# Residue by Residue: A Nanobody on a Coiled-Coil Protein

Among the target residues at this site there is just one aromatic side chain, a phenylalanine. Around it sits a mostly polar, helical surface of lysines, glutamines, asparagines and acids, with a few greasy residues between them. A binder here has to satisfy charge and bury oil at the same time.

The target is a coiled coil domain-containing protein from the cyanobacterium Mastigocoleus, and the sequence shown may be a single domain of it. The binder is a nanobody. Residues in both are numbered sequentially along the chain shown, not by an antibody scheme.

Target sequence: MESKQEYQKKMEAQLQNLQTKIDEFKVKASLAKADAKDAYDEQISILNTKQHEAKLKFQEIQKSSESAWEDMKSGMENAWNDLQTSFNKATANFK

Starting nanobody: QVQLVESGGGLVQSGDSLRLSCTASGRYQREQDEGWYRQAPGKRRELVADINGVDFQLYADSVKGRFTISRDNTKDTVYLQMNSLKPEDTAVYYCNAWLASIMAMYWGKGTQVTVSS

The predicted pose of the binder on its target:
């Protein structure tokens, strides 16, 4: 059975890894030509919103008791999957 | 413990400028996501401006071209320069920081900005 601490460590690694990839995507967007920047800005706005939501859900788990954290796990998984899906779509749109 | 303290709010007239400051204290990391959010009475808290660890800046459409986020890492301070203020900008402004290295999110207590016509 996975402990709260084990889950937090796994999710921390996932969030840190994806944050690096999102930051790299933002650098690519900052170098884009003007006619592509609006499309990049739209995707970055979506990613920023999803990333913020995932961070909030992670903070909820950090603050929860050992007995309450599993009730929050599905919300965290949903936020993570939504963020990762949005990132995959963003990168596919721009090759 | 990290604490974020906003300053620079106040009552101004339409068309005026204000500069908000958010100073961090305690153990603070470079290369973090920092931002400004605002909440008007009866509305949800909304993003105003965001700056990430590689200095990428993002703005809400309603403030684009009027507000500028910037950062001085030597003072652990994030600024929001607000130009051409409108009554619609009236809100409590909160700074936010995400410290990725410790996976922690921090909020300031907020500073009131009131823009009269």
């Amino acid at each position: 059975m996975e402990s709260k601490q084990e889950y937090q460590k796994k999710m921390e690694a996932q969030l840190q890894n994806l944050q690096t990839k999102i930051d790299e995507f933002k650098v690519k967007a900052s170098l884009a030509k003007a006619d592509a920047k609006d499309a990049y800005d739209e995707q970055i706005s979506i990613l920023n919103t999803k990333q913020h939501e995932a961070k909030l859900k992670f903070q909820e788990i950090q603050k929860s008791s050992e007995s309450a954290w599993e009730d929050m796990k599905s919300g965290m998984e949903n936020a993570w999957n939504d963020l990762q899906t949005s990132f995959n779509k963003a990168t596919a749109n721009f090759k | 413990q990290v604490q974020l303290v906003e300053s620079g709010g106040g009552l101004v007239q339409s068309g005026d400028s204000l500069r908000l400051s958010c100073t961090a204290s305690g153990r603070y990391q470079r290369e973090q996501d920092e931002g400004w959010y605002r909440q008007a009475p009866g509305k949800r808290r909304e993003l105003v401006a965001d700056i990430n660890g590689v200095d990428f800046q993002l703005y809400a459409d309603s403030v684009k071209g009027r507000f500028t986020i910037s950062r001085d890492n030597t003072k652990d301070t994030v600024y929001l320069q607000m130009n051409s203020l409108k009554p619609e900008d009236t809100a409590v402004y909160y700074c936010n920081a995400w410290l990725a290295s410790i996976m922690a999110m921090y909020w300031g207590k907020g500073t009131q900005v009131t823009v009269s016509s």

The phenylalanine is F58. In the starting model, the nanobody's M103 packs against it and against the target's E12, L15 and Q16. W98 and D33 lie near the target's K55, while the CDR2 residues N52, V54, F56 and L58 spread over both helical stretches of the site.

Everything below is computed, not measured: both the structures and the verdicts on each mutation come from a structure prediction model's own estimate of the interface. Each step is compared with the parent sequence, meaning the best design up to that point.

## Step 1: M103F/M105E

This double mutation was far inferior to the parent sequence by the score, so the starting design remained the parent. Both positions are in CDR3. M103 had packed on the target's E12, L15, Q16 and F58, and M105 on H52, K55 and L56; each also made a backbone hydrogen bond, to Q62 and Q59 respectively. The model could not settle on a reliable placement for the variant. Putting a charged glutamate where methionine touched L56 may have hurt, but the pair doesn't show which change mattered.

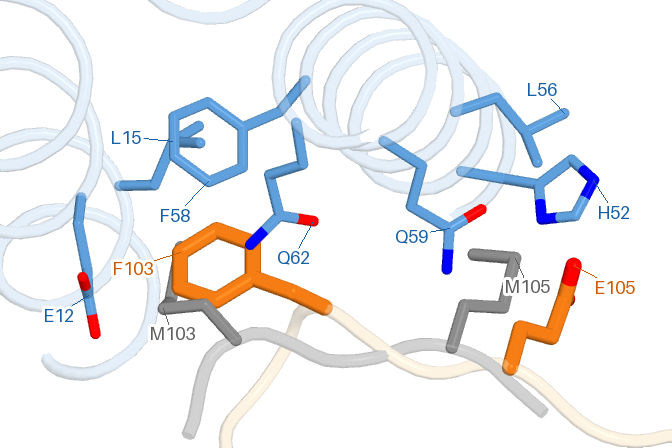
M103F/M105E, with the old side chains in gray, the new ones in orange and target residues including L15, L56 and F58 in blue. In every panel, a dashed line is a polar contact in that particular model; a bond that most other predictions lack is treated as absent in the text.

## Step 2: N52D

Predicted affinity was higher with this CDR2 mutation, and N52D became the new parent. The old asparagine hydrogen-bonded to the target's D23. The aspartate instead formed a salt bridge with K26 and a hydrogen bond to N48. The pose shifted too: the binder's D50 picked up a hydrogen bond to H52, while D33 lost one to Q19 but also moved away from the like-charged D23. A likely reason for the gain is the new pairing of opposite charges at K26.

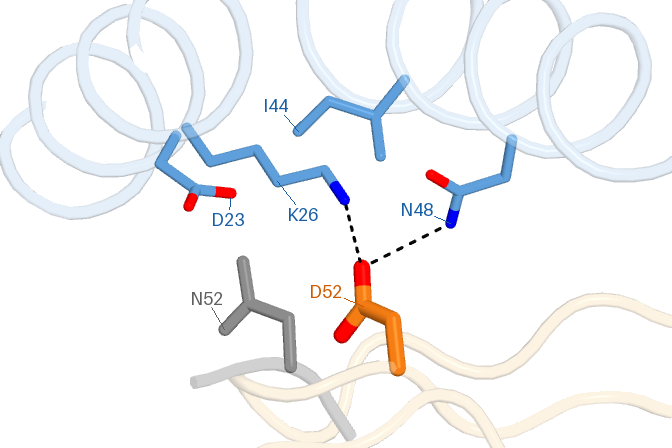
N52D beside the target's D23, K26, I44 and N48.

## Step 3: D52Q

The same position changed again, and the model predicted a large loss. D52 stayed in the parent. Glutamine is polar and can hydrogen-bond, but it carries no charge, so it cannot replace the salt bridge to the target's K26. That is the probable weakness, although with no dependable pose for the variant, its actual contacts are unknown.

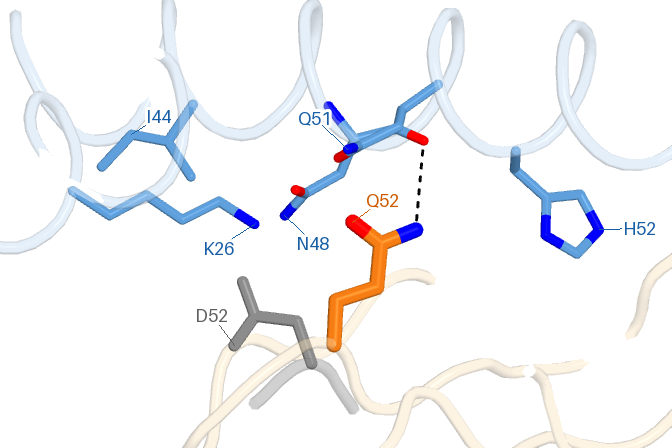
D52Q near the target's K26, I44, N48, Q51 and H52.

## Step 4: W98Y

Tyrosine at this CDR3 position is expected to reduce affinity sharply, and W98 was kept. The contacts offer little explanation. Both the tryptophan and the tyrosine packed on the target's K55, and the binder's M103 even gained packing on F58. Tyrosine is the smaller aromatic, so it may simply cover less surface, but that is a guess the contact list does not confirm.

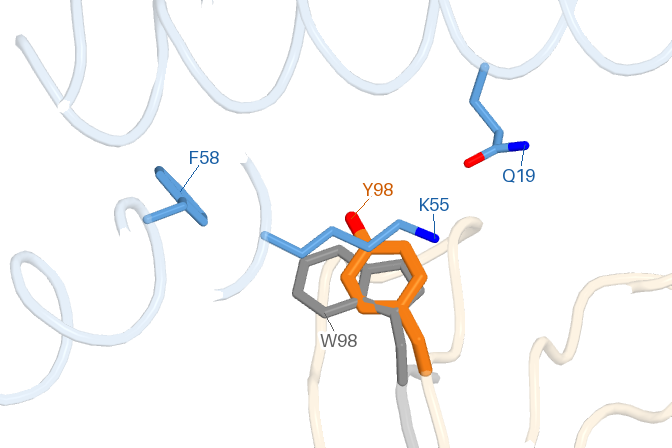
W98Y with the target's Q19, K55 and F58.

## Step 5: V54F

By the score, this CDR2 mutation was superior, and F54 was carried forward. The valine had packed only on the target's K26; the phenylalanine reached D23, K26 and V27. Its neighbors shifted as well, with F56 now packing on K26 but no longer on D41 or S45, and L58 adding T49. The larger aromatic side chain plausibly helped by covering more of the target, including the greasy V27.

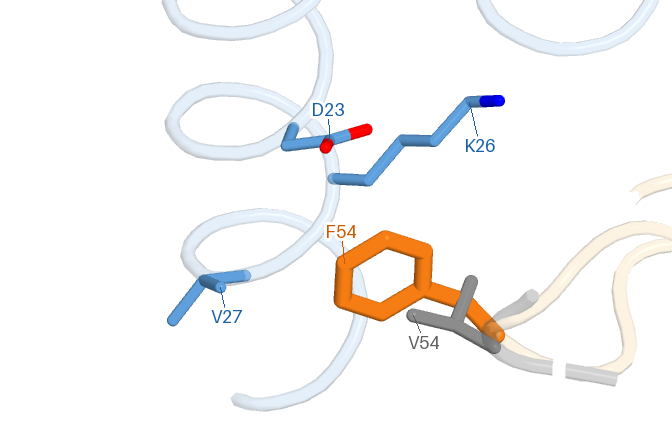
V54F against the target's D23, K26 and V27.

## Step 6: D50N/A100M

Together, these mutations in CDR2 and CDR3 gave a predicted loss, and neither was kept. N50 preserved what D50 had done, hydrogen-bonding to the target's H52 and packing on it. At position 100, alanine had only grazed Q16, whereas methionine packed on Q19. Elsewhere, F56 let go of K26 and L58 of T49. Those lost contacts may account for the result, but it can't be divided between the two mutations.

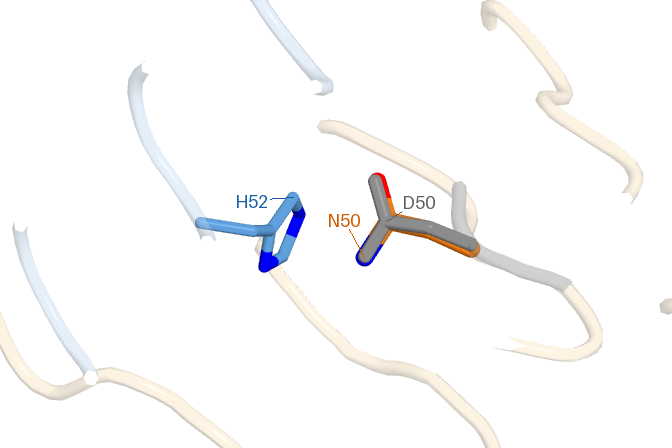
D50N beside the target's H52.

## Step 7: D50Y

Tyrosine at position 50 was inferior by the score, leaving D50 in the parent. The aspartate had both hydrogen-bonded to and packed on the target's H52. Tyrosine kept the packing and extended it to N48, but the hydrogen bond disappeared. Losing that polar contact is one possible reason; the added bulk evidently did not make up for it in the prediction.

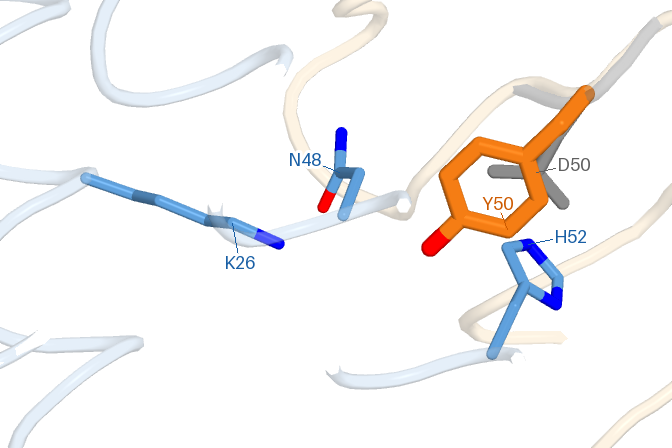
D50Y near the target's K26, N48 and H52.

## Step 8: D33H

Swapping this CDR1 aspartate for histidine is expected to reduce affinity, so D33 stayed. In the parent, D33 formed a salt bridge with the target's K55. Histidine packed on N48 instead. The probable cost is the lost charge pairing, since histidine has no negative charge to offer a lysine.

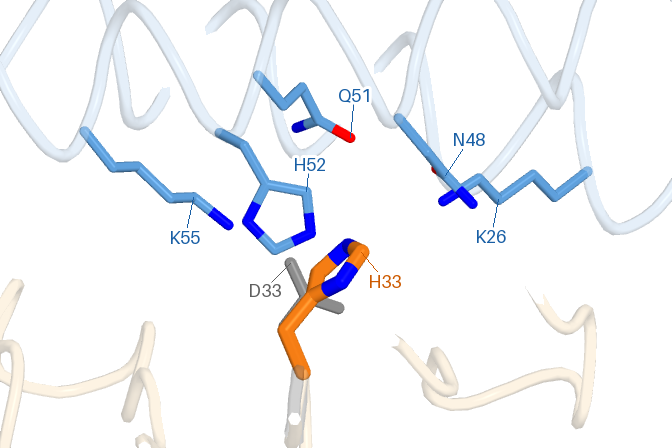
D33H with the target's K26, N48, Q51, H52 and K55.

## Step 9: F56H/L58Y

Predicted affinity was lower for this CDR2 pair, and the parent sequence was unchanged. F56 had packed on the target's K26 and I44. H56 packed on D41, I44 and S45, and its side chain hydrogen-bonded to the backbone of D41. L58 had packed on N48 and T49, while Y58 only brushed T49. Weaker packing at 58 and a more polar side chain at 56 could each have contributed, and the pair cannot separate them.

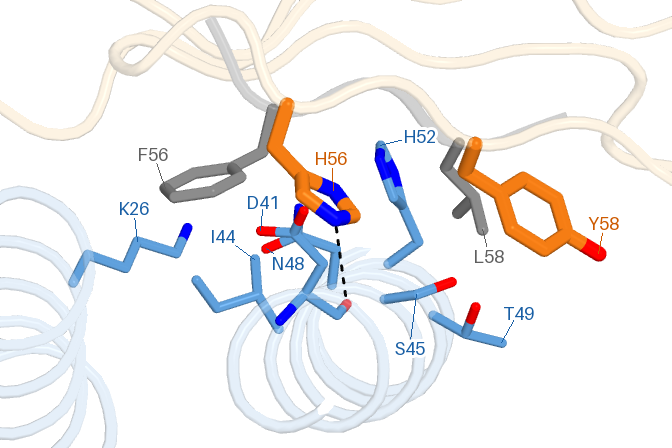
F56H/L58Y over the target's K26, D41, I44, S45, N48, T49 and H52.

## Step 10: D50G/A100E

This pair brought a predicted gain and became the new parent. Glycine gave up D50's hydrogen bond to the target's H52 and left only a light touch there. E100 sat loosely near Q16, Q19 and K55. Other binder residues changed more: D52 now packed on N48, and F56 on A29 and S30, though L58 lost T49. The negative charge of E100 near K55 may be favorable, but the two mutations came together, so neither can claim the gain.

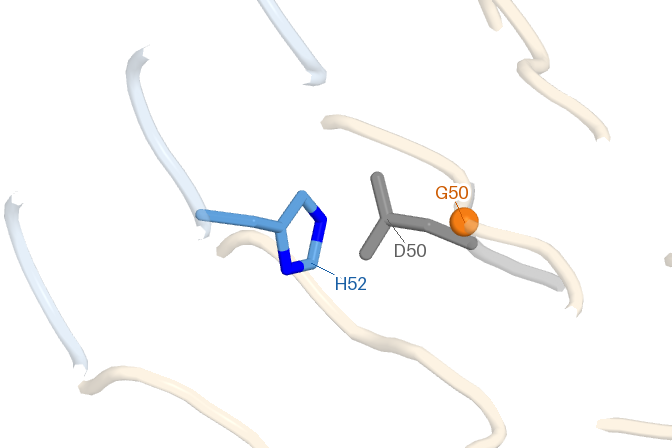
D50G beside the target's H52.

## Step 11: L58K

Lysine at this CDR2 position was far inferior by the score, and L58 remained. The leucine had packed on the target's N48. The variant had no trustworthy pose, so its contacts cannot be compared. Replacing an oily side chain with a charged one in a packed spot is a reasonable suspect.

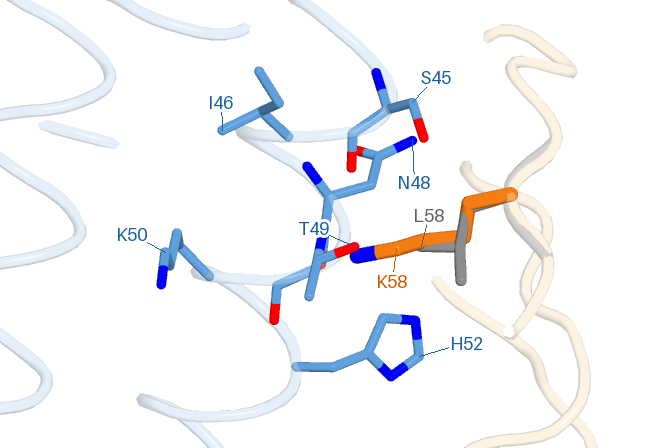
L58K, laid onto the parent's pose, near the target's S45, I46, N48, T49, K50 and H52.

## Step 12: W98Y

The mutation from step 4 returned in a changed parent, and again a large loss was predicted. W98 was retained. By now the tryptophan packed on both K55 and F58 of the target. With tyrosine, the nanobody settled into a different pose, where Y98 packed on K26 and I44 instead. The smaller aromatic ring may not hold the original arrangement as well, which would also suit the earlier result.

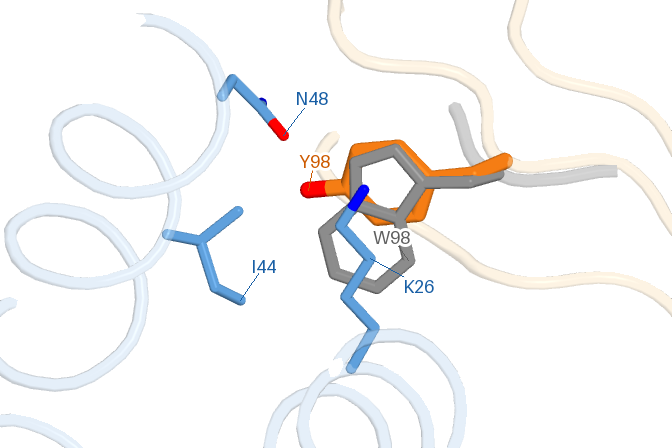
W98Y near the target's K26, I44 and N48, with the parent nanobody laid onto the new pose.

## Step 13: D52S

Serine at position 52 is expected to reduce affinity greatly, so the aspartate was kept. D52 had packed on the target's K26 and N48, with a salt bridge to the first and a hydrogen bond to the second. Serine is short and uncharged, and the model found no convincing placement for the variant. As with glutamine, the missing negative charge is the likeliest problem.

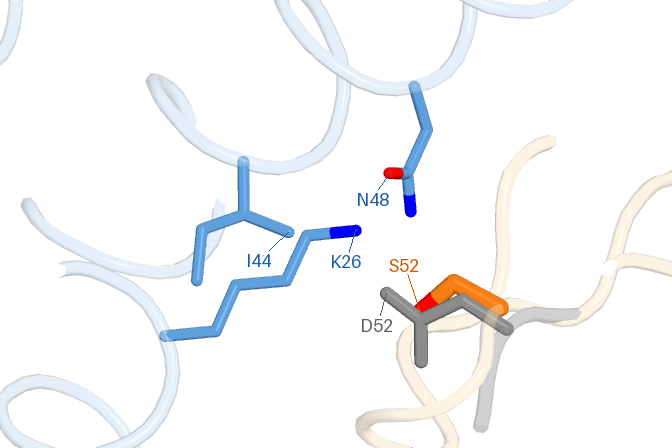
D52S, laid onto the parent's pose, beside the target's K26, I44 and N48.

## Step 14: E100A/M105L

Predicted affinity was essentially unchanged, and the parent sequence stayed in place. A100 touched only Q16 lightly, losing E100's loose contacts with Q19 and K55. L105 kept the packing on the target's L56 and Q59 and the backbone hydrogen bond to Q59, but not the packing on K55. Leucine and methionine are both greasy, which may be why position 105 tolerated the swap. Opposing effects of the two mutations could also have canceled out.

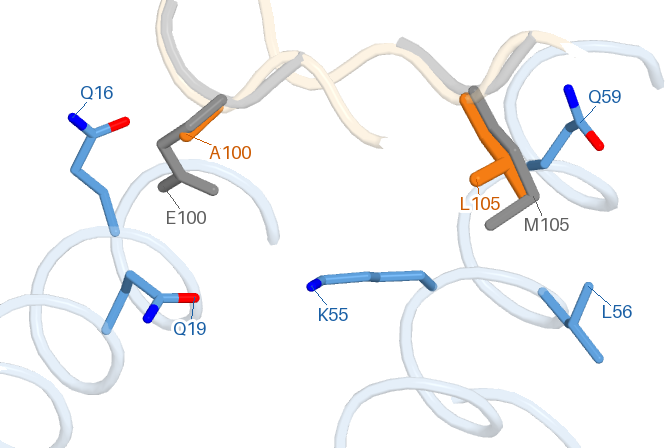
E100A/M105L with the target's Q16, Q19, K55, L56 and Q59.

## Step 15: G35N/F56I

By the score, this combination was far inferior, and neither mutation was adopted. G35, in CDR1, had merely skimmed the target's H52, while F56 packed on K26, A29, S30 and I44. No reliable pose emerged for the variant. Isoleucine is greasy but lacks an aromatic ring, and asparagine adds bulk where glycine had none; either could be to blame.

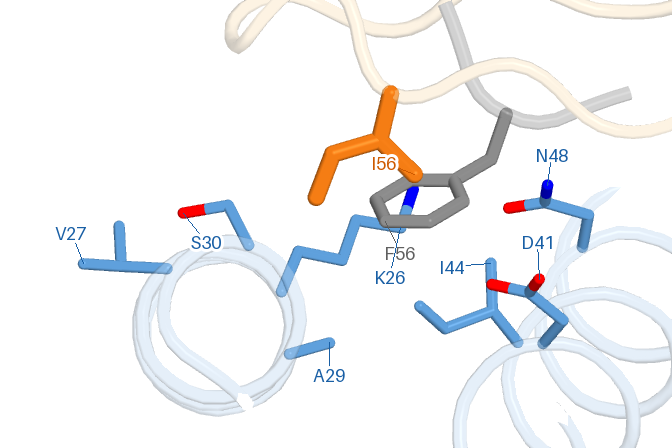
F56I near target residues K26, V27, A29, S30, D41, I44 and N48.

## Step 16: M103F

On its own, this CDR3 mutation scored level with the parent, which was kept. F103 held on to the packing on the target's E12, L15 and Q16 and the backbone hydrogen bond to Q62, and it added F58. Meanwhile, W98 lost its own contact with F58. That trade may explain the even result. It also suggests that M103F need not have caused the collapse in step 1, though the parent was different then.

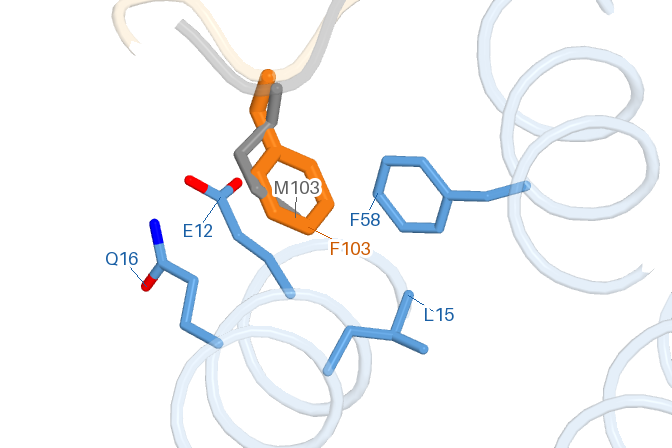
M103F against the target's E12, L15, Q16 and F58.

## The best design

The best design overall is the parent set in step 10, which carries N52D, V54F, D50G and A100E. It is far superior to the starting nanobody by the score, and its predicted interface is confident.

Final nanobody: QVQLVESGGGLVQSGDSLRLSCTASGRYQREQDEGWYRQAPGKRRELVAGIDGFDFQLYADSVKGRFTISRDNTKDTVYLQMNSLKPEDTAVYYCNAWLESIMAMYWGKGTQVTVSS

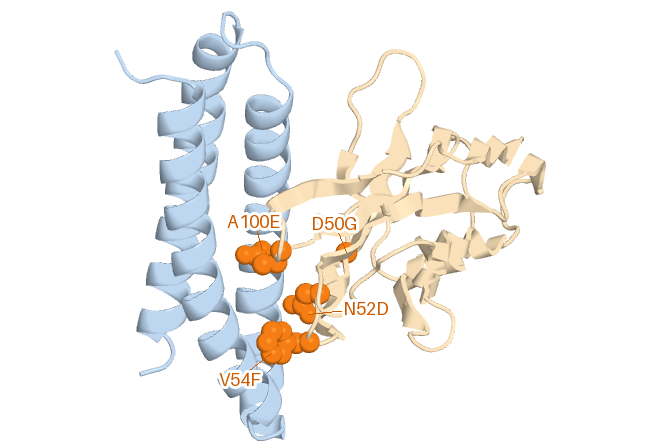
The whole final complex, with the target in pale blue, the nanobody in pale orange and the side chains that differ from the start as orange spheres.

## What this target wants from a binder

The predictions favor negative charge opposite the target's lysines. Position 52 is the clearest case: aspartate, paired with K26, outscored asparagine, glutamine and serine. Aspartate at 33, facing K55, also looks worth keeping, though only histidine was tried against it.

Beside those charges, the site favors greasy and aromatic packing. Phenylalanine beat valine at 54, over D23, K26 and V27. Tryptophan at 98, near K55 and F58, was strongly preferred to tyrosine in two different parents. Position 103 should fill the patch around L15, where methionine and phenylalanine scored alike. Position 105, by L56, seems to accept methionine or leucine, while glutamate there is suspect.

Phenylalanine at 56 and leucine at 58 are sensible defaults. Lysine at 58 is best avoided, but the other replacements at these two positions were tested only in combinations. Tyrosine at 50 looks unhelpful, and glycine there is supported only alongside glutamate at 100, whose own value remains unsettled.

In short, the predictions favor keeping the acids that face lysines, keeping broad greasy side chains over the oily patches, and avoiding swaps that strip away either one. Whether this nanobody truly binds is still unknown.